# Nanobody swaps against an NtrC family response regulator

A small alanine on a helix sits at the heart of this site, surrounded by the nanobody's histidine, tryptophan, leucine and phenylalanine side chains. It belongs to the target, a DNA-binding NtrC family response regulator from Paenibacillus. Every structure and binding effect here is computed, not measured.

Target sequence: MNAKRTMLVIDDQHGIRMLMHKTFTEMGFNVLLAENGRKGITLFTEASPDIVLLDIKFPGGLDGIETLQELMTLNPRAKVIMMTSYEDHYEECMALGAVDYLEKPFDLEDLKERVERYSASGVQ

Starting nanobody (VHH): EVQLVESGGGVVQPGRSLRLSCAASGFTLSDYIVHWVRQAPGKGLEWIGNIRFDGATFYNPSLKSLVTISRDDSTNTLYLQMNSLRAEDTAIYYCARPRGGIPVPLFSRSGYYWGKGTLVTVSS

Computed backbone of the complex, before any changes:
């Protein structure tokens, strides 16, 4: 049996963290949760997750961007899916190295497909 | 020594296509996220797009229908295909790779390895 894939969810909304935990645990992931960027960076360093779901929905919108920048510096091969509003962060996120950008509200089945796409290369 | 050398620029008529090259040495292109960035006269830097380790590409939404990024791993060369060129596409075109190691502002001079650039002039 292969080791479980690890997902890190960084989102300040408790409901979102619980939804992701339930959803991706059922899909076989070991799911780690962080309510802010600092805790997210700590868990990232400790666990080296196969995929990260990162929200940038903070007042001002920049804290999640700073978190993305830190993660990509720590591991340039990190696979980070941004979850955010439509407000003009796409270029910056993708230029910093995110693998995808998902607008809220999102379709849960679409998110599952994207996660399988990006985390499957880590199995090989 | 890390080097990036852009080529393929020149004067072209509007409506034409042009392919730019970025020859990389001192590192393997497929080990990094590498970007195309341009600077029009008197303007700031504009991110065109990037290519990831696995060959996935991401683009500035305003340019997505006009450009294609590809990589030839056998020659360690990055390409930018530009179609339907317009006067506003006149710019110096650069390829850029992060230096890594510490977080730096996006496309900062000191945080990235840059090529010398190649000038594209679109003139009727």
């Amino acid at each position: 049996m292969n080791a479980k894939r690890t997902m890190l969810v960084i989102d300040d909304q408790h409901g979102i963290r619980m939804l992701m935990h339930k959803t991706f645990t059922e899909m076989g992931f070991n799911v780690l949760l962080a309510e802010n960027g600092r805790k997210g960076i700590t868990l990232f360093t400790e666990a080296s997750p196969d995929i990260v779901l990162l929200d940038i929905k903070f007042p001002g919108g920049l804290d999640g961007i700073e978190t993305l920048q830190e993660l990509m510096t720590l591991n340039p091969r990190a696979k980070v899916i941004m979850m955010t509003s439509y407000e003009d962060h796409y270029e910056e996120c993708m230029a910093l190295g995110a693998v995808d950008y998902l607008e809220k509200p999102f379709d849960l089945e679409d998110l599952k497909e994207r996660v399988e796409r990006y985390s499957a290369s880590g199995v090989q | 020594e890390v080097q990036l050398v852009e080529s393929g620029g020149g004067v072209v008529q509007p409506g034409r296509s042009l392919r730019l090259s970025c020859a990389a040495s001192g590192f393997t292109l497929s080990d990094y996220i590498v970007h195309w960035v341009r600077q029009a006269p008197g303007k700031g830097l504009e991110w065109i797009g990037n290519i990831r380790f696995d060959g996935a590409t991401f683009y500035n939404p305003s340019l997505k229908s006009l450009v294609t990024i590809s990589r030839d791993d056998s020659t360690n060369t990055l390409y930018l295909q530009m179609n339907s060129l317009r006067a506003e596409d006149t710019a110096i075109y650069y390829c850029a790779r992060p230096r890594g190691g510490i977080p730096v502002p996006l496309f900062s001079r000191s945080g990235y390895y840059w090529g010398k650039g190649t000038l594209v002039t679109v003139s009727s």

Numbering is sequential along each chain and follows no antibody scheme. The alanine is target A95, and the binder's CDR2 lies against the nearby M94, G97 and V99, while CDR3 reaches target Q69 and T73. All swaps are in the binder, each made on the best design so far.

## 1. R52K/F58L/I102L/P105L

In CDR2, R52 hydrogen-bonds to the backbone of target A78 and G97, and F58 rests on target M94 and V99. In CDR3, I102 and P105 graze target T73 and Q69, respectively.

Predicted binding is far weaker, so the starting design stays. No reliable pose emerges. Lysine may be unable to bridge backbone carbonyls as arginine's broad guanidinium does, but the swaps cannot be separated.

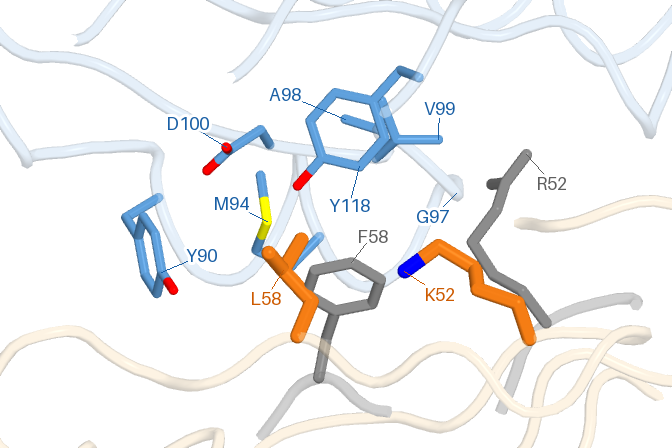
R52K and F58L near target M94, G97 and V99, with old side chains gray, new ones orange and target residues blue. Each close-up shows one of several predicted models, with close polar atoms joined by dashes; some don't hold up in repeat predictions, and the text doesn't count them.

## 2. L106P

L106 in CDR3 lies against target E92, A95 and L96. The design scores level with the start and is not kept.

Proline only brushes A95, and binder F107 loses its contact there. However, binder P105 now meets target L96, while P103 meets target M72 and takes over V104's backbone hydrogen bond to target Q69. The loop's new contacts seem to offset its losses.

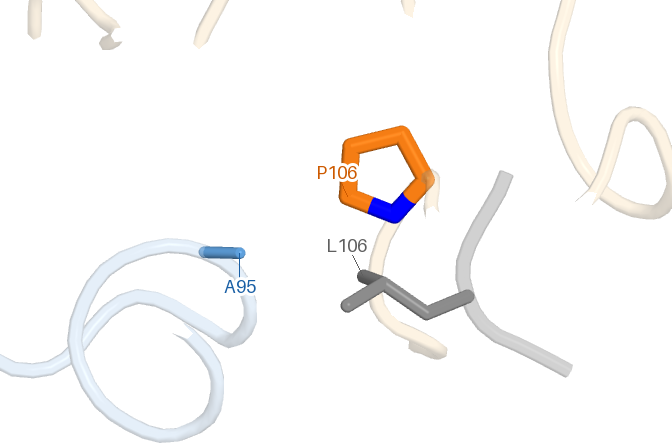
L106P beside target A95, with the old binder laid onto the new pose.

## 3. P98K

P98, near the base of CDR3, has no lasting contact with the target. The swap is predicted to strengthen binding, and it is carried forward.

K98 hydrogen-bonds to target T73, its long side chain bringing a donor within reach of that helix. This bond may explain the gain, although removing proline could also relax the loop.

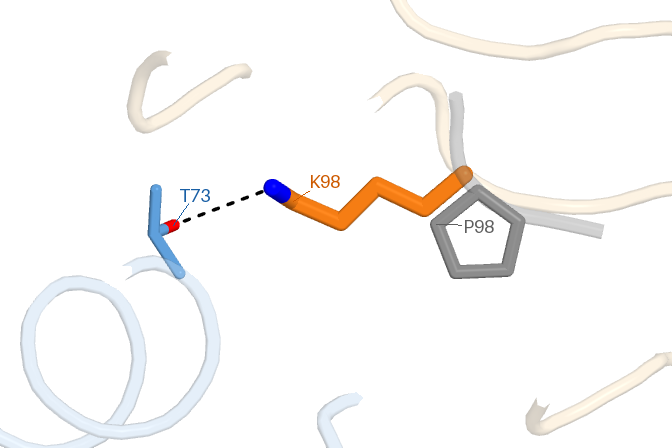
P98K with target T73.

## 4. P103V

In the best design so far, CDR3's P103 sits against target E70 and T73. Predicted binding is essentially unchanged with valine, so proline stays.

V103 touches the same residues and adds target Q69. Either small nonpolar side chain appears adequate on this polar helix face.

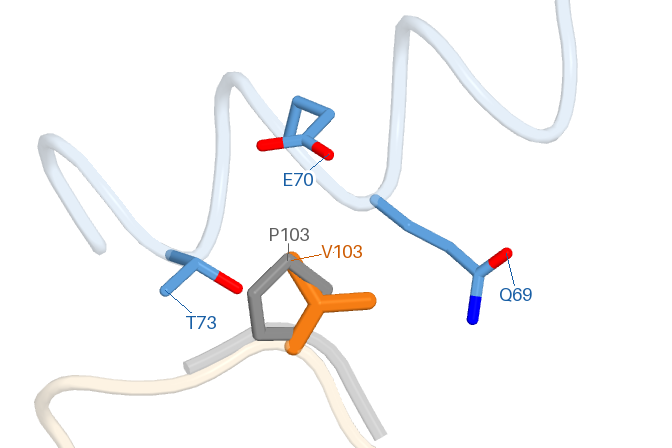
P103V beside target Q69, E70 and T73.

## 5. H35F/R52S/F58M/Y59Q

H35 in CDR1 contacts target A95. In CDR2, R52 bonds to the target backbone, F58 covers target M94 and V99, and Y59 skims target Y90.

The combination is computed to be strongly unfavorable and is dropped. The binder cannot be placed with confidence. Serine is too short to reproduce arginine's hydrogen bonds, which is one plausible cause among several.

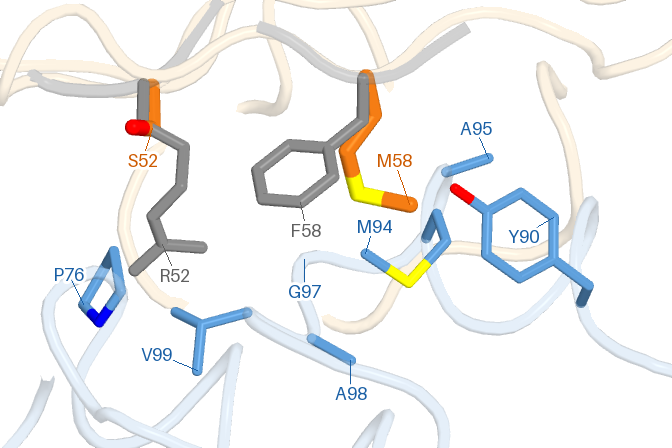
R52S and F58M near target M94, G97 and V99, with the variant laid onto the earlier design's pose.

## 6. F53Q/D54Y/F58I/I102T

CDR2's F53 leans on target R77, while D54 has no stable partner. F58 covers target M94 and V99, and I102 grazes target T73.

This design scores far below the best design so far and is set aside. Its binding geometry is uncertain. A branched isoleucine may cover the nonpolar patch less well than the flat ring of F58, though the other swaps could contribute.

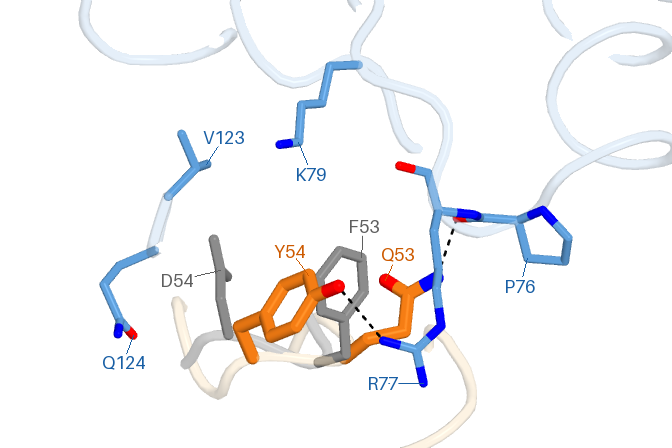
F53Q and D54Y near target P76, R77 and K79.

## 7. F53Y/I102S/P103A/L106I

F53 contacts target R77. In CDR3, I102 brushes target T73, P103 meets target E70 and T73, and L106 rests on target A95 and L96.

The swaps are predicted to weaken binding greatly, and none is kept. Yet Y53, S102 and I106 retain their predecessors' partners, and A103 shifts to target Q69. Such similar contacts do not explain the loss.

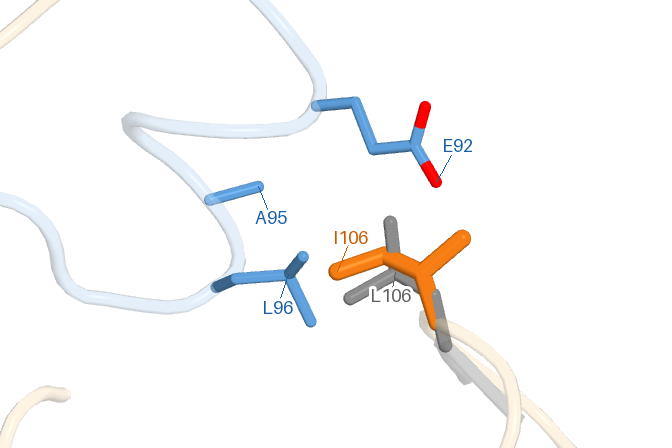
L106I beside target E92, A95 and L96.

## 8. L106H

Binder L106 covers the nonpolar side chains of target A95 and L96. With histidine, predicted binding is much weaker, so leucine remains.

No dependable pose is found. Since proline is tolerated here, lost leucine contacts are probably not the whole cause. More likely, a polar aromatic ring fits this aliphatic patch poorly.

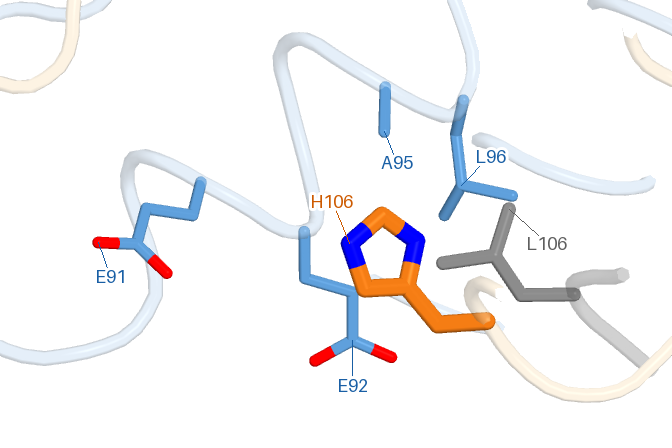
L106H near target E91, E92, A95 and L96.

## 9. N50L

N50, at the start of CDR2, hydrogen-bonds to the backbone of target M94. The swap is computed to be highly unfavorable, and asparagine is retained.

The complex has no convincing arrangement. Leucine is close to asparagine in size, but its side chain cannot hydrogen-bond, so it may leave a target backbone group covered and without a partner.

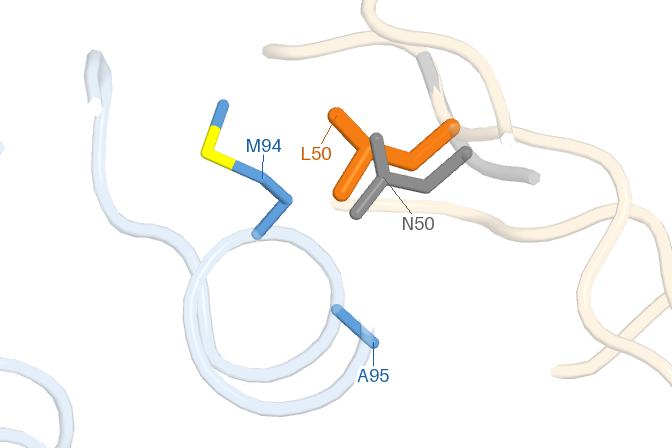
N50L beside target M94 and A95.

## 10. F53I/A56L/P103V/S110D

F53 lies on target R77, and P103 on target E70 and T73. Neither A56 in CDR2 nor S110 in CDR3 touches the target consistently.

The design scores above the best design so far and replaces it. I53 contacts target P76 as well as R77, L56 reaches target Y118, and V103 adds target Q69. D110 has no steady partner, and binder K98 loses its bond to T73. Because P103V alone is neutral, wider nonpolar contact from CDR2 is a reasonable explanation, but no single swap can be credited.

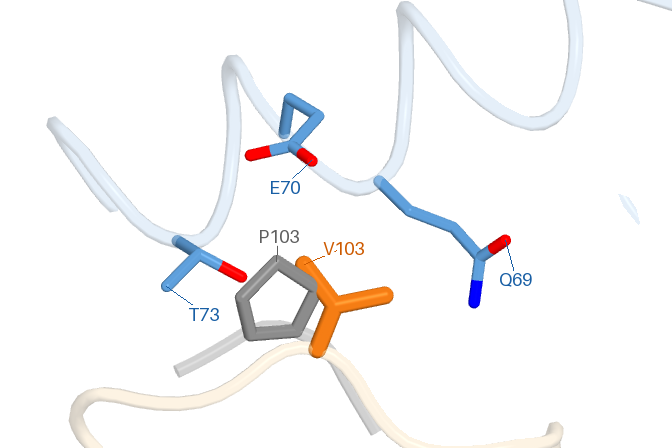
P103V with target Q69, E70 and T73.

## 11. I33M

I33 in CDR1 makes only glancing contact with target M72, P76, L96 and G97. Predicted binding is stronger with methionine, and the swap is kept.

M33 settles against target G97. Glycine leaves its backbone accessible, and a longer, flexible, unbranched side chain probably fills the space above it better than isoleucine does.

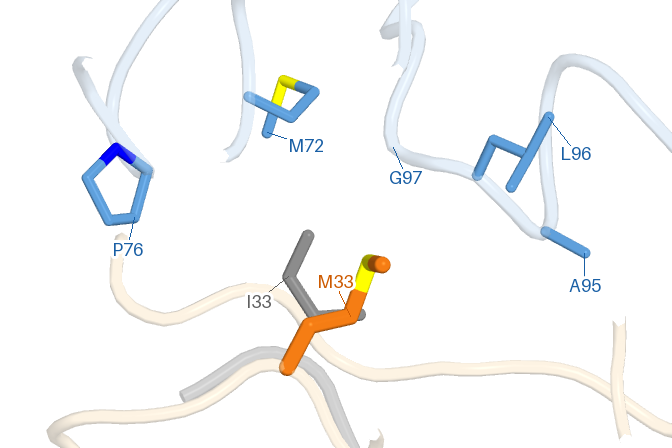
I33M among target M72, P76, L96 and G97.

## 12. M33L/L56V/F58I/V103A

M33 rests on target G97, L56 on Y118, F58 on M94 and V99, and V103 now on Q69 alone.

This set is predicted to weaken binding sharply and is discarded. No trustworthy pose results. Every swap shortens a contacting side chain, so the interface may loosen in several places at once.

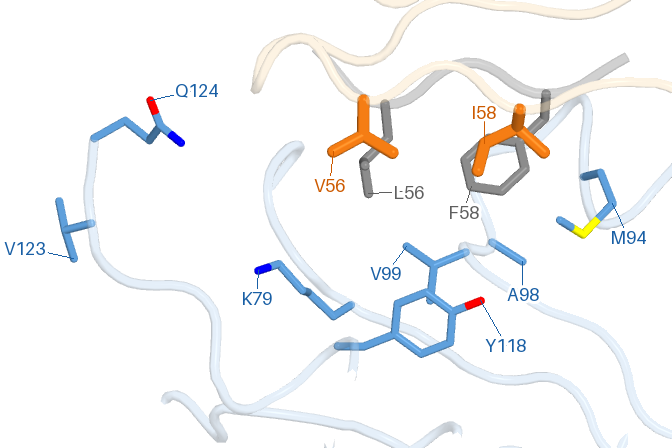
F58I and L56V near target M94, V99 and Y118.

## 13. H35W/F58M/V103L/L106F

Binder H35 and L106 both touch target A95, with L106 also meeting E92 and L96. F58 covers target M94 and V99, and V103 contacts target Q69.

The design scores far below the best design so far, which stands. Its placement on the target is unresolved. Larger rings may crowd A95, and losing the ring of F58 could add to the cost.

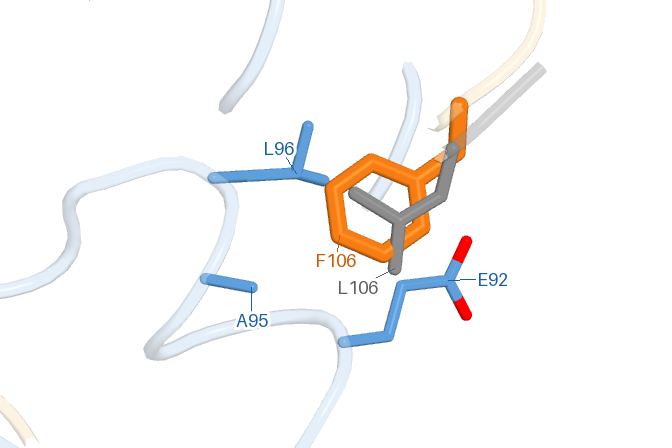
L106F beside target E92, A95 and L96.

## 14. H35Y/I53V/L56W/V103S

H35 contacts target A95, I53 meets target P76 and R77, L56 lies on target Y118, and V103 on target Q69.

Predicted binding is weaker, and the swaps are not carried forward. Y35 gains a hydrogen bond to the A95 backbone, V53 and W56 keep the earlier partners, and S103 only skims target Q69 and E70. Looser CDR3 contact or a poorer fit elsewhere may outweigh the added bond.

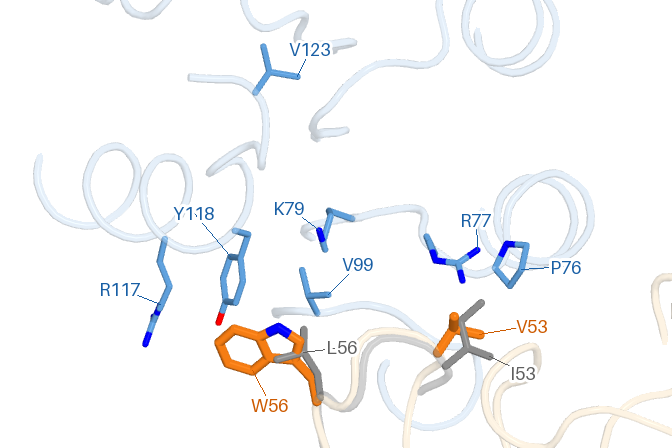
L56W and I53V near target P76, R77 and Y118.

## 15. L106D

Binder L106 lies across target E92, A95 and L96. Aspartate is computed to be very unfavorable here, so leucine stays.

D106 holds no stable contact with the target. A carboxylate is costly to bury against alanine and leucine, and target E92 probably repels it. As with histidine, the patch seems to resist a polar side chain.

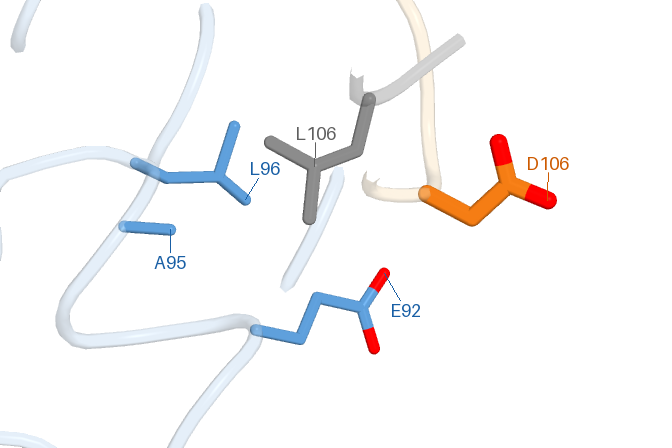
L106D with target E92, A95 and L96.

## 16. R52A/I53L/L56I/V103L

R52 bonds to the backbone of target A78 and G97 and lies along target V99. I53 meets target P76 and R77, L56 touches target Y118, and V103 touches target Q69.

Predicted binding is far weaker, and the design is dropped. It yields no reliable pose. Removing arginine's donors is the most drastic chemical change and the likeliest cause, though it is not tested alone.

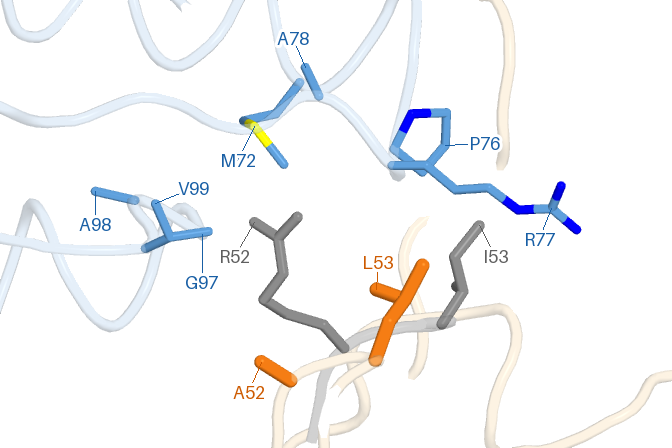
R52A and I53L near target P76, R77, A78, G97 and V99.

## 17. L56S/I102R/V103I/L106F

L56 contacts target Y118. In CDR3, I102 grazes target T73, V103 meets target Q69, and L106 covers target E92, A95 and L96.

Together the swaps are computed to be strongly unfavorable and are not adopted. S56 lets go of Y118, and F106 misses L96. R102 brushes Q69, while I103 contacts target E66 and Q69. Binder R52 also shifts, losing target A78 and V99 but resting on G97 and bonding to the backbone of M94 and A98. The lost nonpolar contacts may matter more than these new bonds.

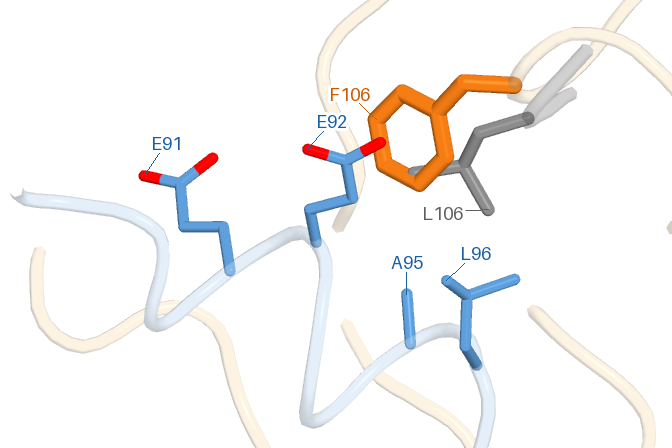
L106F near target E91, E92, A95 and L96.

## The best design and what the target favors

Design 11 is the best overall. It carries I33M/F53I/A56L/P98K/P103V/S110D, has a confidently modelled interface, and is predicted to bind far more strongly than the start.

Final sequence: EVQLVESGGGVVQPGRSLRLSCAASGFTLSDYMVHWVRQAPGKGLEWIGNIRIDGLTFYNPSLKSLVTISRDDSTNTLYLQMNSLRAEDTAIYYCARKRGGIVVPLFSRDGYYWGKGTLVTVSS

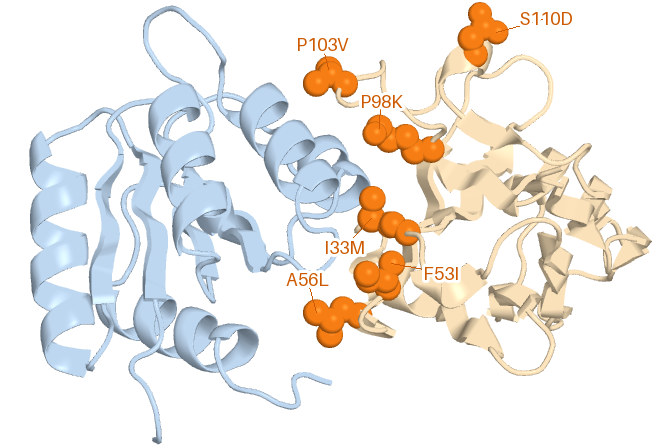
The whole final complex, with the target pale blue, the binder pale orange and side chains that differ from the start as orange spheres.

The predictions favor close packing around target M94, A95 and L96, supplied by binder H35, framework W47, F58, L106 and F107. Position 106 suits a nonpolar residue of modest size, with leucine retained and proline tolerated. Hydrogen bonds to the target backbone also appear central, from asparagine at binder position 50 and arginine at 52. Every design that replaces R52 or F58 loses a reliable pose, although each carries other swaps too.

Around this core, the predictions favor methionine at binder position 33 against target G97 and, as part of a combined swap, isoleucine at 53 and leucine at 56 against target P76, R77 and Y118. Lysine is preferred to proline at 98, though its hydrogen bond does not persist. Proline or valine serves at 103. In the final model, binder N60 also hydrogen-bonds to target E91, and the backbone of binder V104 to target Q69.

The predictions argue against histidine or aspartate at 106 and leucine at 50. Less directly, they discourage removing R52 or F58, and placing bulkier rings at 35 or 106 beside target A95.